# Minibinder design against a PqqD family chaperone

The target was a PqqD family peptide modification chaperone from an Actinomycetes bacterium, possibly a single domain of it.

Target sequence: MVIWSRAGNVLWRSVPGYLVLATDGGTPSEVFGSGSEVWELLQHPVETEALVTALAEAYSTTVELVRPAVERLLEQLLAGGYVEQTG

Starting binder: QKFSDEELQFLFYQFFKYIWEQDEENARKLQKQLKKAAENDPDLERKFEKAIPLFRKILVKYIKENDEEKAIKKAAEVIEKIFGGDDDIEID

The predicted pose of the binder on its target:
């Protein structure tokens, strides 16, 4: 069970379909598409499966089709220092 | 439903302000209102579609400074130029 949460001290702004994120030490990252929805869901700590399920419902599709994109996005956000994992 | 150009400029400004303030609920409500108004108003649709990428550039430019006053001032300038018909709007 992996729980995701927003990292501390992340600056962000969002319009529908677009998210920009920044930390003190890095260049801002732009995220298009469902990333803004993922970020919104991360307002509170959330399990990977809950994220994937919520997005599959939002896009009227299956968890299996959504999971790879969500996991890839979470890896990118983690690498950028924008999210944290807890196990 | 029709809005005057002055009312539309205020709504674009308020939309950006909601985004900057991270008021996602009101930003979403206002976007929905604007999209509905644009369904039968090609000029408004064009202005709103022009505004979105410019607003994104403002967000990228000012997010690390986290300077609301500068971001809002730039957004207001951009909105005025969009409604004034300018095609060359730059975010430095």
């Amino acid at each position: 069970m992996v729980i995701w949460s927003r990292a501390g001290n992340v600056l962000w702004r969002s319009v529908p379909g677009y998210l920009v994120l920044a930390t003190d030490g890095g260049t801002p990252s732009e995220v298009f598409g469902s990333g803004s929805e993922v970020w919104e869901l991360l307002q509170h700590p959330v399990e990977t499966e809950a994220l994937v399920t919520a997005l599959a419902e939002a896009y009227s599709t299956t968890v299996e089709l959504v999971r790879p994109a969500v996991e890839r996005l979470l890896e990118q956000l983690l690498a950028g220092g924008y999210v944290e994992q807890t196990g | 439903q029709k809005f005057s150009d002055e009312e539309l400029q205020f709504l674009f400004y308020q939309f950006f302000k909601y985004i900057w303030e991270q008021d996602e609920e009101n930003a979403r409500k206002l976007q929905k209102q604007l999209k509905k108004a644009a369904e039968n108003d090609p000029d408004l649709e064009r202005k709103f579609e022009k505004a979105i990428p410019l607003f994104r550039k403002i967000l990228v430019k000012y997010i690390k400074e986290n300077d609301e006053e500068k971001a809002i001032k730039k957004a207001a300038e951009v909105i005025e130029k969009i409604f004034g018909g300018d095609d060359d709007i730059e975010i430095d």

All structures and effects on binding described here were computed by a prediction model, not measured.

## 1. Mutant E24P/L59Y

The template, meaning the best design so far, was initially the starting binder. Its E24, in helix 2, lay against target W12 near the like-charged E40, and its L59, in helix 3, touched target R13. In this model, E24P/L59Y appeared to leave the binder far worse at binding. No reliable complex emerged, and the template stayed. Proline may have distorted the helix, or tyrosine crowded the interface.

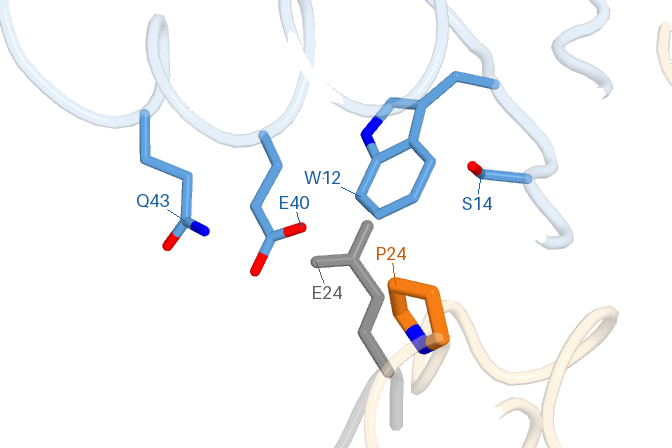
E24P near target W12, S14, E40 and Q43, with the old side chain gray, the new one orange and target residues blue. Here and below, any dashes link polar atoms that lie close in one sampled model; the description keeps to bonds found in a majority of the models.

## 2. Mutant W20Q/R56V

Binder W20, in helix 1, rested on target R13 and hydrogen-bonded to it through the backbone, while binder R56, in helix 3, lay along target Y18. The predicted verdict on W20Q/R56V was strongly destabilizing for binding. The model could not place this mutant with confidence. Each edit dismantled an arginine–aromatic pairing, so either could have been responsible.

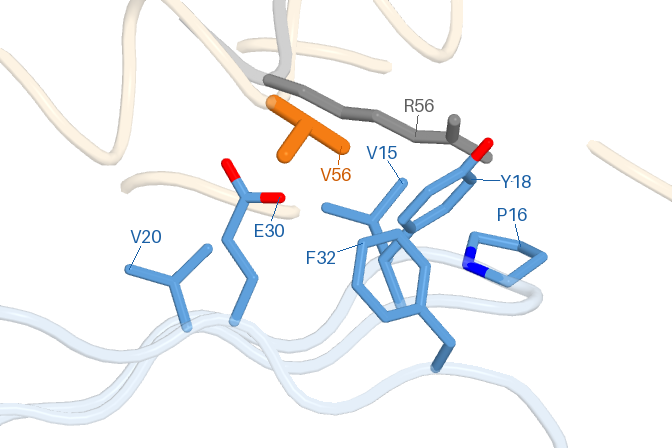
R56V with target V15, Y18, E30 and F32.

## 3. Mutant Q22G/E24T

Binder loop residue Q22 leaned on target W12 and hydrogen-bonded to its backbone, and binder E24 touched the same tryptophan. The modelled interface after Q22G/E24T was plausibly less stable. G22 made no lasting contact, T24 only grazed target S14 and E40, and binder Q31 left target P16. Losing the hold on W12 probably outweighed any relief of charge repulsion.

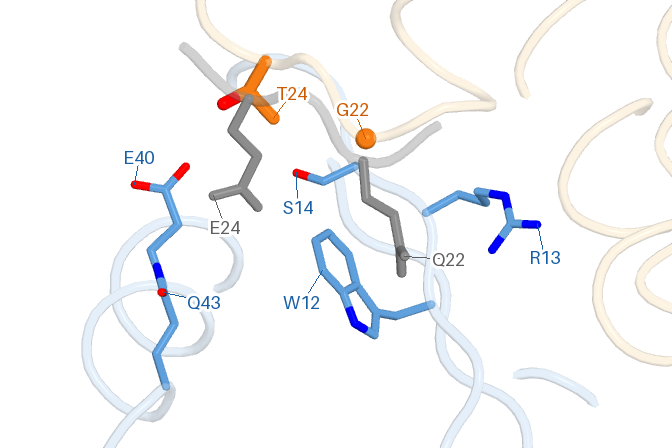
Q22G and E24T with target W12, R13, S14 and E40.

## 4. Mutant Q22V/N66V

Binder Q22 and N66, both in loops, hydrogen-bonded to the target's W12 backbone and R13, respectively. In the presence of Q22V/N66V, predicted binding appeared greatly diminished. No dependable pose was found. Valine's side chain cannot form hydrogen bonds, so both polar anchors were presumably lost.

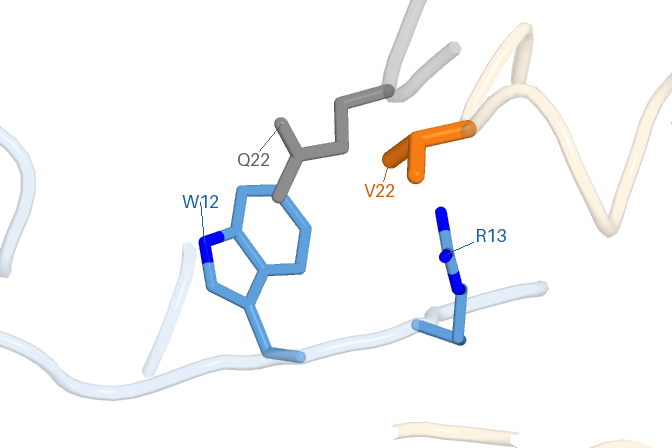
Q22V beside target W12 and R13.

## 5. Mutant I19S

Binder I19, in helix 1, sat against target V15. In this model, I19S appeared to leave the binder better at binding, and the mutant became the template. Serine only brushed target R13, S14 and V15, but binder F15 now reached V15, and binder L59 gained target S14 and Y18. The smaller side chain may have let its neighbours settle closer to the target strand.

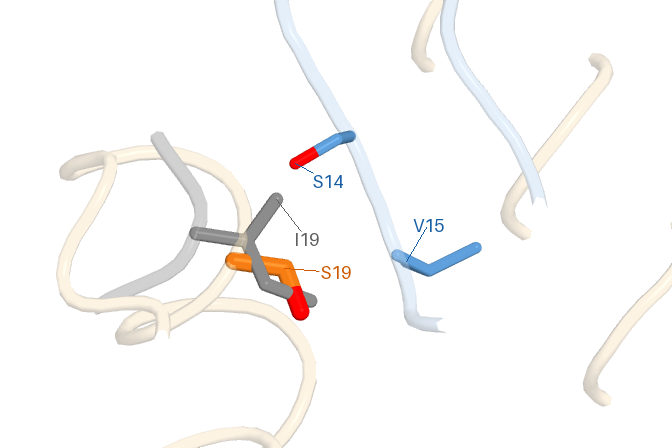
I19S beside target S14 and V15.

## 6. Mutant L59V

Binder L59 now lay across target R13, S14 and Y18. The computed verdict on L59V was severely destabilizing for binding. The mutant had no credible bound arrangement. Valine is shorter and less suited to helices, and with the tyrosine-bearing mutant also faring badly, the site probably favored leucine's particular shape.

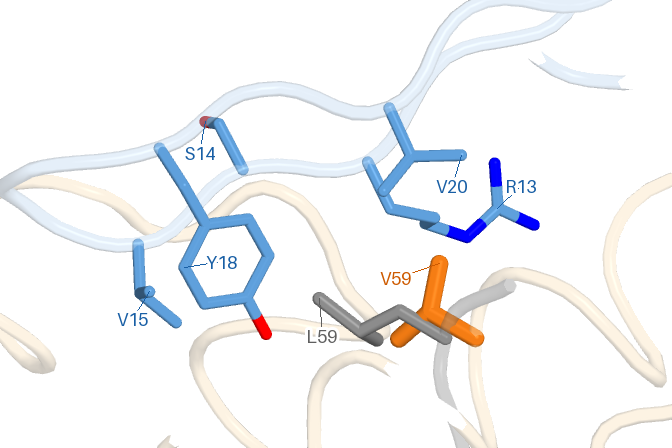
L59V with target R13, S14, V15 and Y18.

## 7. Mutant K64A

Binder K64, in the loop after helix 3, hydrogen-bonded to the backbone of target G26 and rested on P28. The predicted interface after K64A was plausibly much less stable. Alanine kept only a glancing contact with target L11. Lysine likely served twice over, its hydrocarbon stem covering the proline and its amino group reaching the loop backbone.

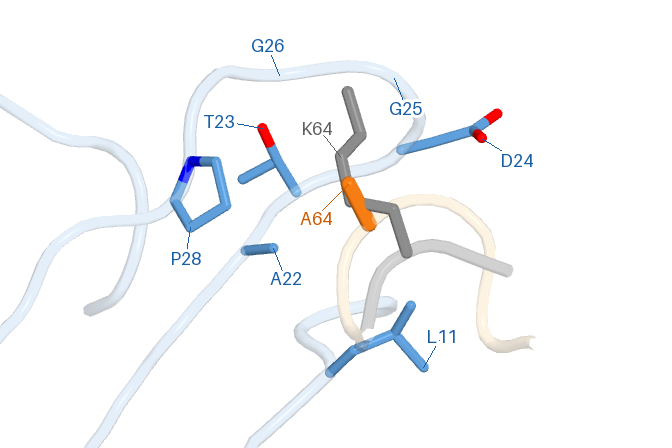
K64A with target L11, A22, G26 and P28.

## 8. Mutant F15R/K64R

Binder F15, in helix 1, covered target V15 and P16, while binder K64 held target G26 and P28. With F15R/K64R present, modelled binding appeared sharply diminished. No trustworthy pose resulted. A charge would seem ill suited to the nonpolar V15–P16 patch, although the edit at 64 could also have been the cause.

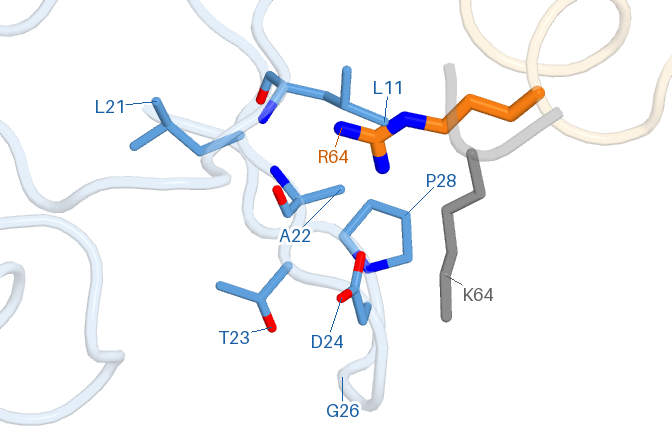
K64R, laid onto the template's pose, with target A22, D24, G26 and P28.

## 9. Mutant F15L/K64R

The same binder residues were edited: F15, on target V15 and P16, and K64, on target G26 and P28. In this model, F15L/K64R appeared to make the binder much worse at binding. Again no convincing complex formed, although position 15 stayed hydrophobic. The shared K64R may have fitted the target loop poorly, or position 15 may have needed a ring; neither edit was tried alone.

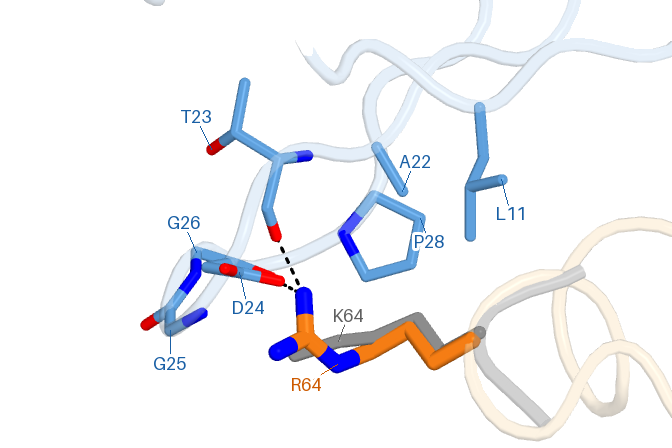
K64R with target L11, D24, G26 and P28.

## 10. Mutant R28H/V60Y

Binder R28, in helix 2, formed a salt bridge with target E40, and binder V60, in helix 3, touched target V20 and E30. The predicted verdict on R28H/V60Y was roughly neutral for binding, and the template stayed. H28 had no persistent contact, Y60 lay on target P28 and E30, and binder L59 gained target V15. Either the salt bridge mattered little or the new packing offset its loss.

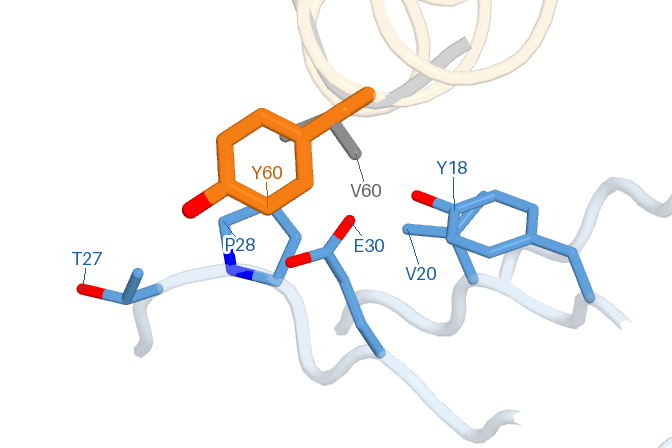
V60Y with target V20, P28 and E30.

## 11. Mutant Q31Y/E65S

Binder Q31, in helix 2, touched target P16, whereas binder loop residue E65 had no regular partner on the target. The modelled interface after Q31Y/E65S was plausibly more stable, and both edits entered the template. Y31 remained on P16, and S65 still made no consistent contact. Aromatic rings stack well on proline, and removing a negative charge may suit this acidic target, but the contributions were not separated.

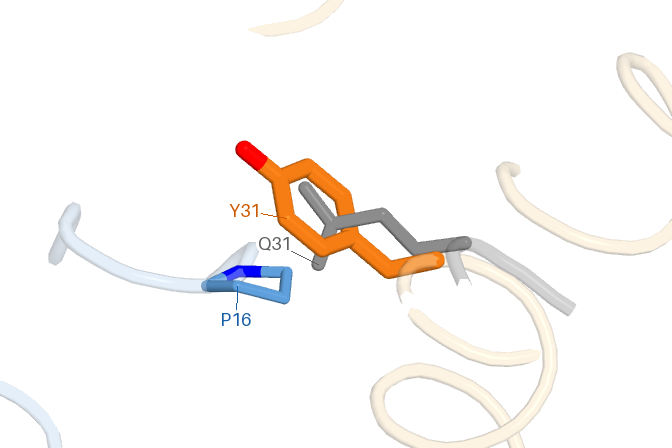
Q31Y beside target P16.

## 12. Mutant Q22M

Binder Q22 still lay against target W12 and hydrogen-bonded to its backbone. In the presence of Q22M, predicted binding appeared heavily diminished. Methionine kept the packing but not the hydrogen bond; elsewhere, binder L59 lost target S14 and binder I63 gained target R13. Since methionine is about glutamine's size, the amide was probably what mattered.

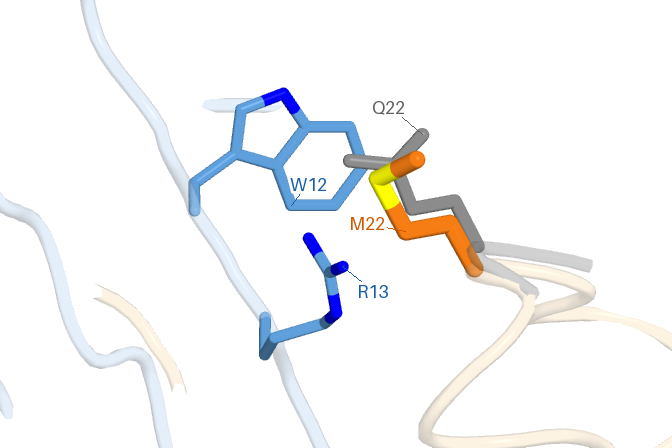
Q22M beside target W12 and R13.

## 13. Mutant Q22E/R28I

Binder Q22 gripped target W12, and binder R28 paired with target E40. In this model, Q22E/R28I appeared to leave the binder far poorer at binding. Its placement on the target was uncertain. Glutamate has glutamine's shape but cannot donate a hydrogen bond. That seemed the likelier cause, since the salt bridge had been lost without net harm in mutant 10.

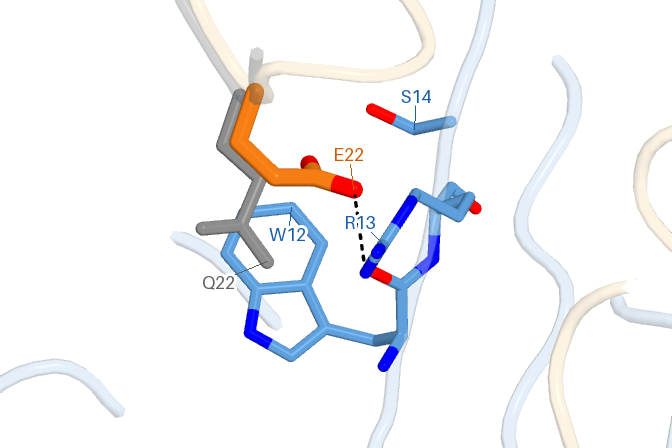
Q22E with target W12, R13 and S14.

## 14. Mutant Q22A

This edit trimmed binder Q22, the partner of target W12, to a methyl side chain. The computed verdict on Q22A was strongly destabilizing for binding. No well-defined complex was obtained, which again pointed to the amide. The contacts did not explain why the earlier Q22G/E24T, on the starting binder, suffered less.

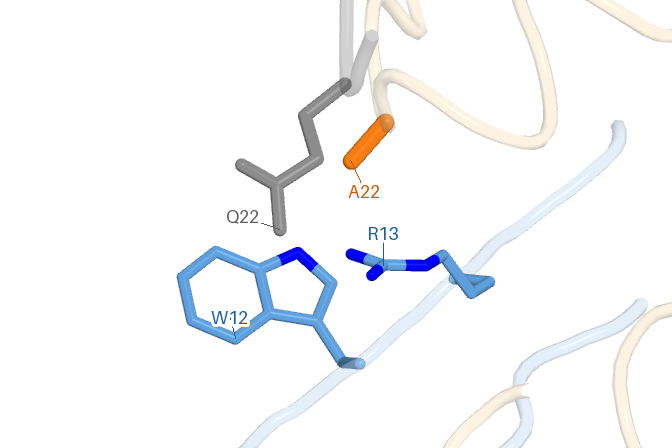
Q22A beside target W12 and R13.

## 15. Mutant R56W/N66M

Binder R56 lay on target Y18 and F32, and binder N66 hydrogen-bonded to target R13. The predicted interface after R56W/N66M was plausibly far less stable. W56 spread over target V15, Y18, E30 and F32, but M66 merely skimmed target L11 and R13. Binder E24 traded target S14 for R6 and Q43, while binder L59 and I63 lost target Y18 and A22, respectively. The bulky ring or the missing hydrogen bond may have shifted the binder, so broader contact at one site did not ensure a better fit.

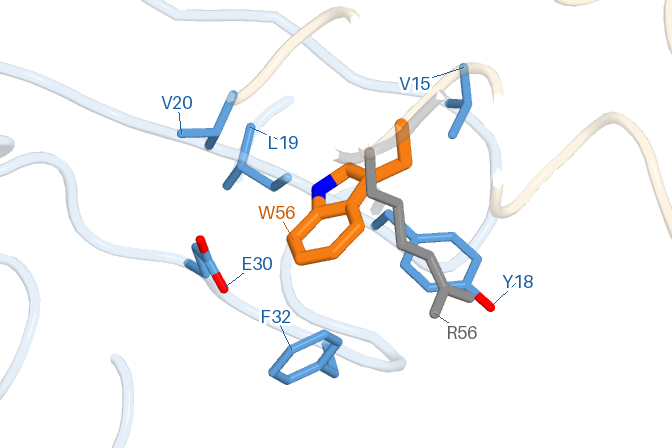
R56W with target V15, Y18, E30 and F32.

## 16. Mutant I63V

Binder I63, in helix 3, nestled among target L11, W12, V20, L21, A22 and P28. With I63V present, modelled binding appeared essentially unaffected, and isoleucine was retained. Valine gave up L21 and A22 but held the rest. A branched hydrophobic side chain apparently sufficed without filling the whole pocket.

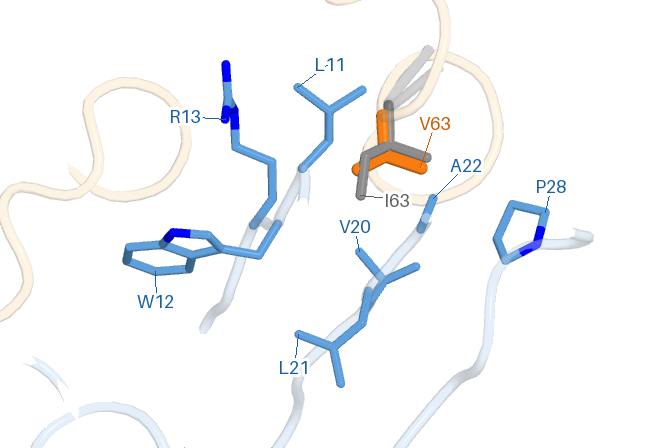
I63V among target L11, W12, V20, L21, A22 and P28.

## 17. Mutant R28K/V60L

Binder R28 was salt-bridged to target E40, and binder V60 contacted target V20 and E30. In this model, R28K/V60L appeared to leave the binder better at binding, and both edits were kept. K28 preserved the salt bridge, while L60 lay on target P28 and E30. Mutant 10 had reached the same surface but lacked the bridge, so having both may have helped, though neither edit was isolated.

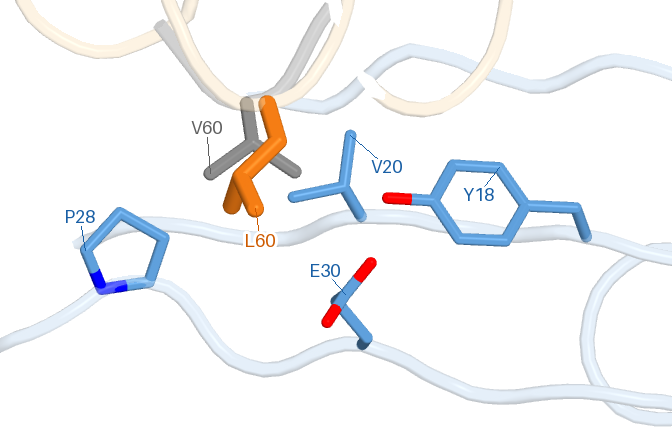
V60L with target V20, P28 and E30.

## The best design

Mutant 17, carrying I19S/R28K/Q31Y/V60L/E65S, was the best overall. It was predicted to bind far better than the starting binder, with a confidently modelled interface.

Final binder: QKFSDEELQFLFYQFFKYSWEQDEENAKKLYKQLKKAAENDPDLERKFEKAIPLFRKILLKYIKSNDEEKAIKKAAEVIEKIFGGDDDIEID

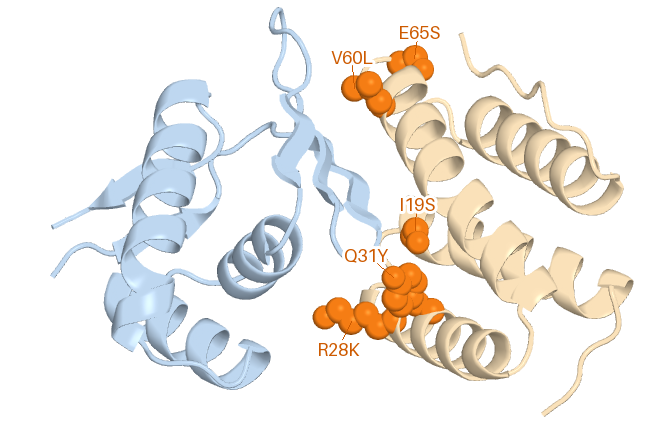
The whole final complex, with the target pale blue, the binder pale orange and the side chains that differ from the start as orange spheres.

## What the target favored

The predictions favored polar anchors around a hydrophobic centre. Single edits most clearly supported binder Q22, with its amide on the backbone of target W12; binder K64, reaching target G26 and P28; and binder L59, across target R13, S14 and Y18. Binder position 63 accepted isoleucine or valine in the pocket around target L11, W12 and V20, and small serine was preferred to isoleucine at binder position 19.

Paired edits gave less certain support for binder aromatics at 15 and 31 over the target's V15–P16 patch, leucine at 60 on target P28 and E30, and a positive charge at 28 facing target E40. Binder W20 and N66 on target R13, E24 on target W12, and R56 on target Y18 and F32 seemed worth retaining, although none was tested alone.

The predictions argued against replacing binder Q22, shortening L59 or K64, and, more tentatively, exchanging the binder's hydrogen-bonding side chains for hydrophobic bulk.